The starting design was a nanobody (VHH) of 121 residues, set against a toxin co-regulated pilus biosynthesis protein Q C-terminal domain-containing protein from Oxalobacteraceae, possibly just one domain of it.

Target sequence: MPPAPVKAAPPPLPTWEILPRDRSVRTALERWTASAGWQLSWELAVDYPVVARTSISGTFETAVEAVAQSLERAEVPVKAVMYRGNRVLRIVAKGSE

Starting nanobody: EVQLVESGGGTVQPGGSLRLSCEVSGTNSRIILMGWDRQAPGKQRELVATIFNSGTIDYADSVKGRFAISRDKDKNTVYLEMNNLKPEDTAVYYCDVLTQPSPLLSLSHSWGQGTQVTVSS

Modelled complex:
Amino acid sequence: MPPAPVKAAPPPLPTWEILPRDRSVRTALERWTASAGWQLSWELAVDYPVVARTSISGTFETAVEAVAQSLERAEVPVKAVMYRGNRVLRIVAKGSE
Amino acid sequence: EVQLVESGGGTVQPGGSLRLSCEVSGTNSRIILMGWDRQAPGKQRELVATIFNSGTIDYADSVKGRFAISRDKDKNTVYLEMNNLKPEDTAVYYCDVLTQPSPLLSLSHSWGQGTQVTVSS
Repeated sequence: MPPAPVKAAPPPLPTWEILPRDRSVRTALERWTASAGWQLSWELAVDYPVVARTSISGTFETAVEAVAQSLERAEVPVKAVMYRGNRVLRIVAKGSE
Repeated sequence: EVQLVESGGGTVQPGGSLRLSCEVSGTNSRIILMGWDRQAPGKQRELVATIFNSGTIDYADSVKGRFAISRDKDKNTVYLEMNNLKPEDTAVYYCDVLTQPSPLLSLSHSWGQGTQVTVSS
């Protein structure tokens, strides 16, 4: 008897996790940038709490943009500005840059 | 239940074109991104193209200039136009969607069963 197919999907792309132990989005992004060889410039006066585990599959750039768009309904909406040449990620208020 | 229905795969000659489509249904959640990845036999899965709700698009270097991703916002449908196809493009192509069921960092991935693209002489 052949086993039932579990998934048609292949081995996953890289996964970027935000964990309750990070306590905030800023801390999660500090961990991501360190692991990806980027520098983080957090240019907001506010931060965002982490209350549940979130996992995003894809490239670092995809994961960062997904986080920014997931926060567009926040009181201070977020924009991620990425400089590939020198590997700097700036987190700014949407509408300021 | 998020449902993804892929179509448009098939067999073509080198230099040929195909257009893949994927319709997302069964969800009222905001869609953060839609995209395509692929896996050739014996190879690792790779991202092919991504389009965000914002309109931002990203392509793998291997397909830039030959593939074009687009979407129809009214139908929650994403397309991949594949031109100048090469034997190395032979793979199963998977639709990928990232949804936001509730506000503030509630994100969920779903992907389709895949559609075969074969480029052979």

Residues are numbered sequentially along each chain, not by an antibody scheme. All structures and effects on binding described here were computed, not measured.

The nanobody's CDR1 and CDR2 lay along a target helix, with I32 and F52 against A66 and Q69, and R30 forming a salt bridge with E72. CDR3 reached between that helix and the target's T54–S57 strand, placing L105 and L107 among nonpolar side chains such as V67 and I56. Framework residues R45 and L47 rested on target L13.

## Mutant 1: L107->D and H109->N

Together, L107->D and H109->N in CDR3 were predicted to impair binding severely. L107 had packed against target T54, I56 and S70, while H109 had touched I56 and hydrogen-bonded to the S57 backbone. The mutant could not be placed with confidence. Burying a charge beside I56 was probably costly, though the two mutations were not separated.

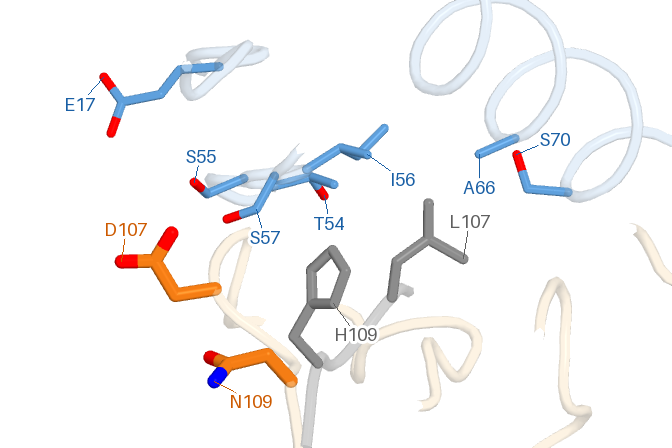
L107->D and H109->N laid onto the earlier design's pose near target T54, I56, S57 and S70, with old side chains gray, new ones orange and target residues blue. Throughout, dashed lines are the polar contacts of just the one model drawn; the text follows the consensus of the predictions, so the two can differ.

## Mutant 2: F52->S and L104->R

F52->S in CDR2 with L104->R in CDR3 was predicted to be harmless. The phenylalanine had covered target T62, E65, A66 and Q69, whereas serine only grazed E65. Position 104 traded target A74 for V51. New hydrogen bonds, from binder S54 to target E65 and from the L107 backbone to target T54, may have offset the lost packing. Neither mutation was kept.

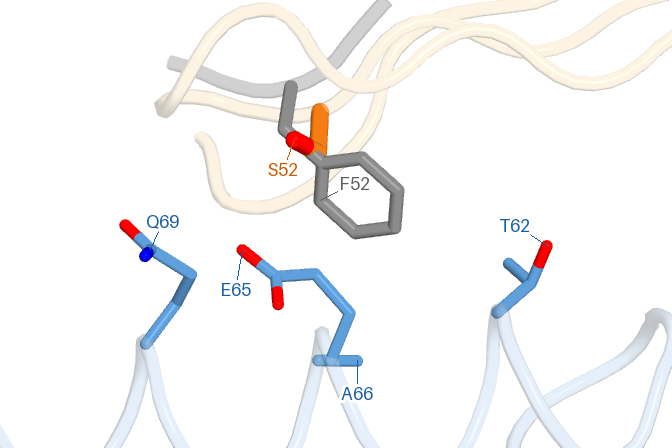
F52->S beside target T62, E65, A66 and Q69.

## Mutant 3: R30->K and I32->V

The CDR1 pair R30->K and I32->V underperformed in silico. R30 had bonded to the target's Q69 backbone and E72, and I32 had packed on A66 and Q69. No reliable pose emerged. Both replacements are conservative but shorter, so reach may have mattered at either position.

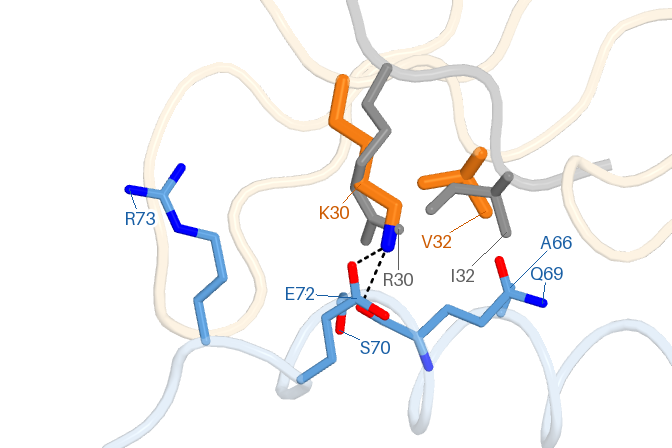
R30->K and I32->V near target A66, Q69, E72 and R73.

## Mutant 4: L33->K

L33->K in CDR1 made no appreciable difference in silico. Leucine had hardly reached target T62, and the longer lysine packed against it but found no charged partner. The position appeared peripheral, and the starting design remained the best so far.

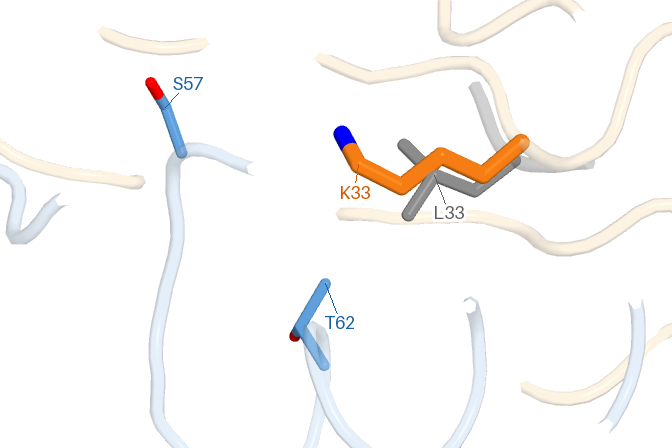
L33->K near target S57 and T62.

## Mutant 5: I32->A and L105->F

A large loss of binding was predicted for I32->A in CDR1 combined with L105->F in CDR3. I32 had rested on the target helix, while L105 had nestled against target I18 and V67. The mutant's placement was uncertain. Alanine may have left a gap, or the rigid ring may have crowded a space suited to leucine.

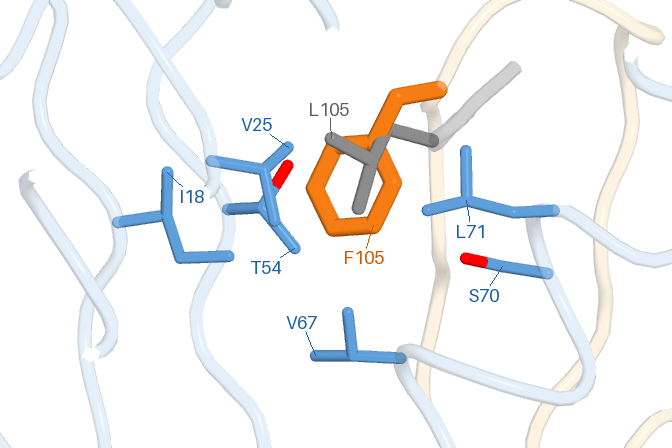
L105->F among target I18, V25, T54, V67 and L71.

## Mutant 6: L104->P

L104->P in CDR3 left predicted binding about level and was not adopted. Leucine had packed on target A74, while proline merely brushed S70 and L71. Neighbouring L105 shifted from target I18 and V67 to L71. With arginine also tolerated earlier, position 104 seemed undemanding.

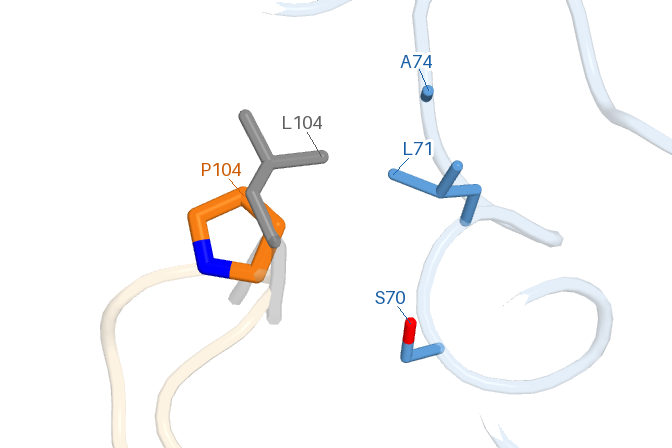
L104->P beside target S70, L71 and A74.

## Mutant 7: F52->G and S54->E

With F52->G and S54->E in CDR2, the design performed much as before in silico. Glycine gave up the ring's contacts with the helix. Glutamate replaced serine's hydrogen bond to target Q69 with packing and formed a salt bridge with target K94, but also approached the like-charged E65. Gains and losses may have cancelled, and the pair was left behind.

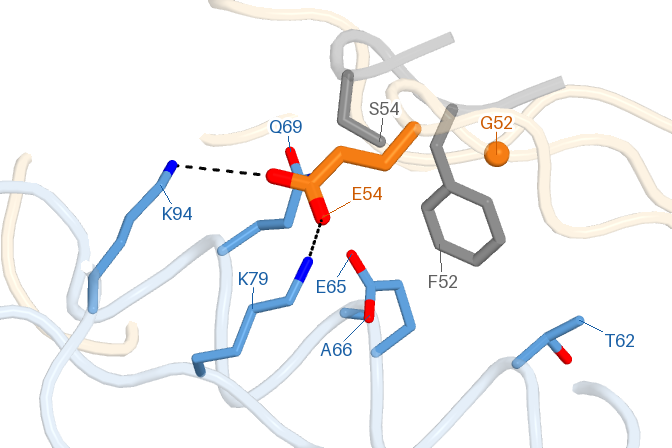
F52->G and S54->E near target E65, Q69 and K94.

## Mutant 8: Q100->E

Q100->E in CDR3 was predicted to improve binding. Glutamine had hydrogen-bonded to the backbone of target S70, and glutamate bonded to the serine itself while still packing against it. Binder L105 gained a backbone hydrogen bond to S70, and L104 packed on target R73, although L107 lost touch with S70. A carboxylate is a strong hydrogen-bond acceptor and plausibly suited this spot near the positive R73. This mutant became the best design so far.

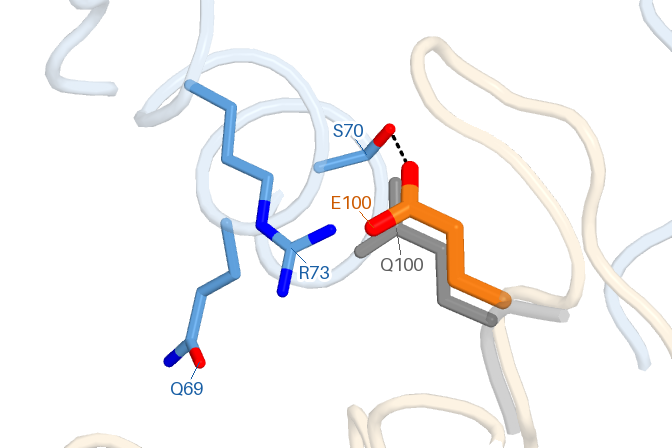
Q100->E beside target Q69, S70 and R73.

## Mutant 9: T56->K and L107->F

Adding T56->K in CDR2 and L107->F in CDR3 outperformed the best design so far in silico. Threonine had made no lasting contact, whereas lysine formed a salt bridge with target E65. Leucine had by then packed only on target I56; phenylalanine also reached A66, V67 and S70, and its backbone bonded to T54. The ring apparently filled the space between strand and helix more fully, but either mutation could have supplied the gain. Both were carried forward, although binder R30 lost its salt bridge with target E72.

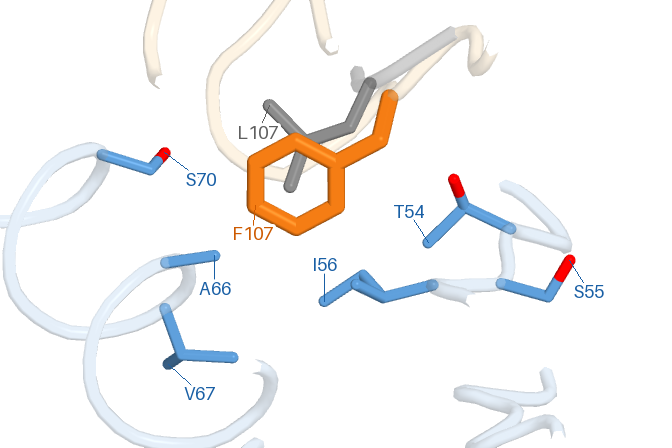
L107->F among target T54, I56, A66, V67 and S70.

## Mutant 10: F52->L

F52->L in CDR2 was predicted to be very harmful. Leucine kept the contacts with target E65 and Q69 but lost T62, and binder K56 lost its salt bridge with E65. Yet serine and glycine had been tolerated here, alongside other mutations and before K56 arrived. The ring may have come to support that lysine, though the contacts did not fully explain so large a drop.

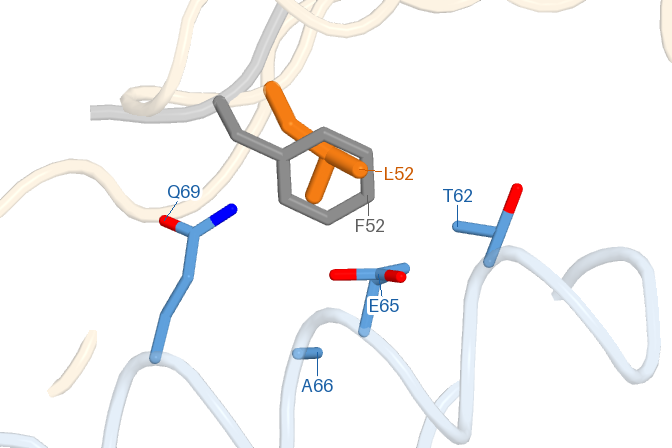
F52->L against target T62, E65, A66 and Q69.

## Mutant 11: R30->G and S54->P

R30->G in CDR1 plus S54->P in CDR2 underperformed by a wide margin in silico. Both original residues had hydrogen-bonded to target Q69, and R30 had also packed on R73. Glycine held no stable contact, and proline, which cannot donate a hydrogen bond, scarcely met Q69. Releasing Q69 from both loops was a plausible cause, as was proline's constraint on the backbone.

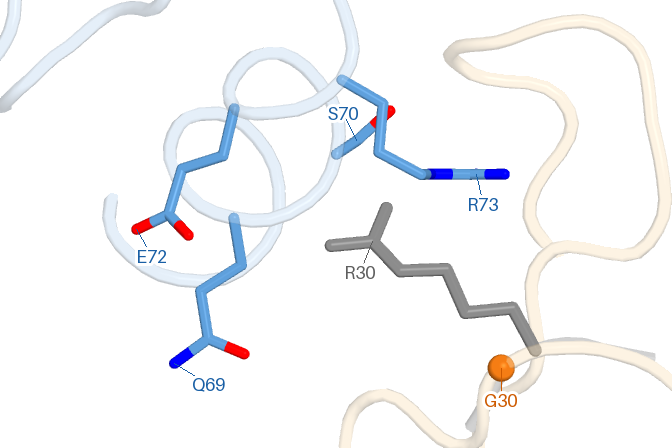
R30->G near target Q69, E72 and R73.

## Mutant 12: L98->Y and F107->Y

The CDR3 mutations L98->Y and F107->Y were predicted to impair binding greatly. Both original side chains had packed on target I56, with F107 also reaching the helix. The mutant yielded no trustworthy pose. Extra bulk or buried hydroxyl groups may have disrupted this nonpolar patch, but neither tyrosine was tested alone.

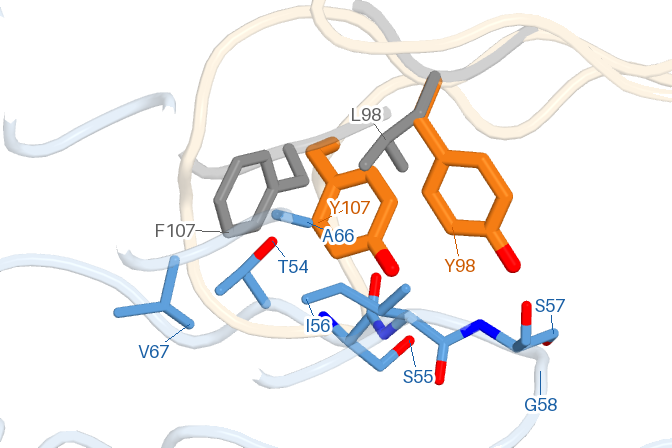
L98->Y and F107->Y laid onto the earlier design's pose near target T54, I56, A66 and V67.

## Mutant 13: K56->N

K56->N in CDR2 was predicted to be harmful. Lysine had both packed against target E65 and paired with its charge, while asparagine offered only a hydrogen bond. This single mutation suggested that a long, positive side chain was useful here.

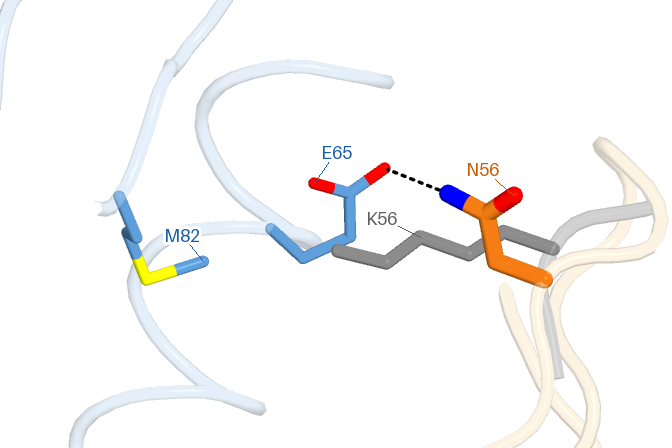
K56->N near target E65 and M82.

## Mutant 14: N53->K

N53->K in CDR2 fell short of the best design so far in silico. Asparagine had made only glancing contact with target Q69, whereas lysine packed on it and formed a salt bridge with E72. Elsewhere, binder D37 lost contact with target L13. These changes did not clearly explain the result, a reminder that a new salt bridge need not help.

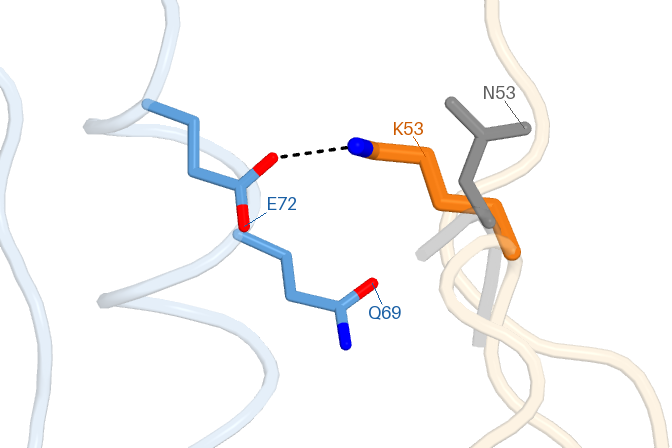
N53->K beside target Q69 and E72.

## Mutant 15: D58->F and S102->G

D58->F in CDR2 together with S102->G in CDR3 was predicted to be helpful. Aspartate had made no persistent contact, while phenylalanine lay across target E61, T62 and E65. Binder T50 and F52 also gained packing on the helix. Replacing a negative charge with a broad ring beside two glutamates was a plausible benefit. Position 102 had no steady contact before or after, but glycine could have helped through loop shape. Both mutations joined the best design so far.

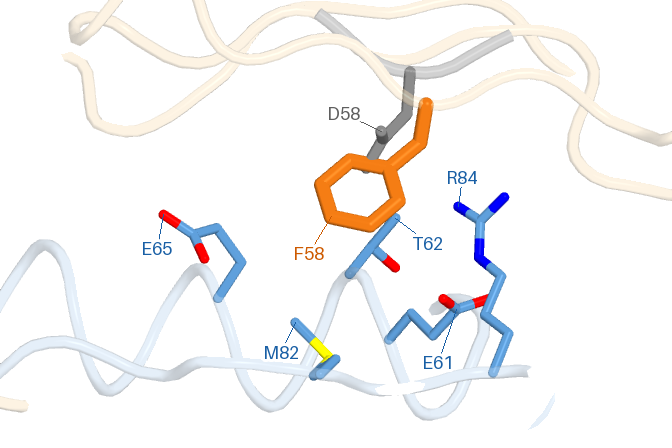
D58->F near target E61, T62 and E65.

## Mutant 16: S29->D and S106->R

S29->D in CDR1 and S106->R in CDR3 were predicted to be harmless, but brought no gain. Position 29 stayed out of steady contact. S106 had skimmed target T54, and arginine packed on target A52 instead. Binder D61 gained a salt bridge with target R84, while F107 lost contact with target V67. The pair was not retained.

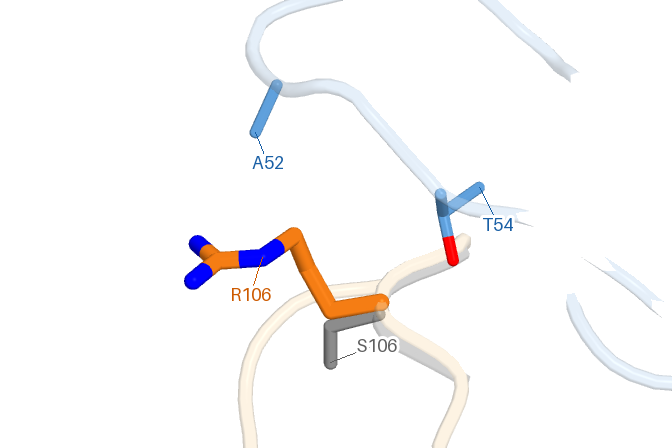
S106->R near target A52 and T54.

## What the predictions favored

The best design overall was mutant 15, carrying T56->K, D58->F, Q100->E, S102->G and L107->F. It far outperformed the starting design in silico, and its interface was modelled with confidence.

Final nanobody: EVQLVESGGGTVQPGGSLRLSCEVSGTNSRIILMGWDRQAPGKQRELVATIFNSGKIFYADSVKGRFAISRDKDKNTVYLEMNNLKPEDTAVYYCDVLTEPGPLLSFSHSWGQGTQVTVSS

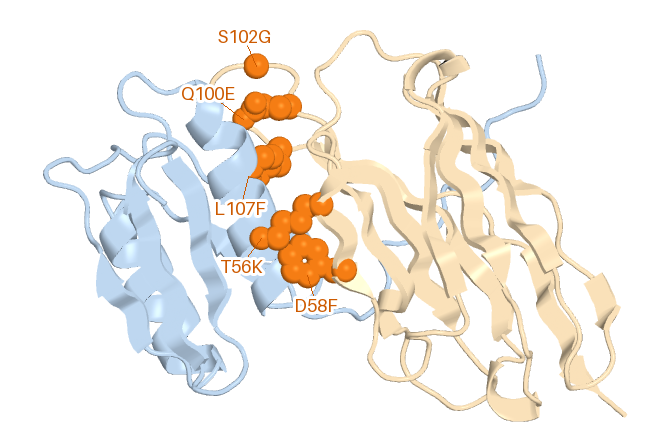
The whole final complex, with the target pale blue, the binder pale orange and side chains that differ from the start as orange spheres.

The predictions favored a binder that gripped both the target's E61–R73 helix and its T54–S57 strand. Between them, the preferred side chains were nonpolar: leucine at binder positions 98 and 105 and phenylalanine at 107, against target I56, V67 and L71. Along the helix, the models favored aromatic rings at binder 52 and 58, lysine at 56 to pair with target E65, and glutamate at 100, which finally engaged both target S70 and R73. Binder R30 and S54 supplied hydrogen bonds to target Q69, and I32 packed on A66. Binder positions 29, 33, 104 and 106 appeared more permissive.

The single mutations to avoid, by prediction, were F52->L, K56->N and N53->K. Paired mutations gave less specific warnings against charge or hydroxyl groups beside target I56, extra bulk at binder 105, shorter side chains at 30 and 32, and proline at 54.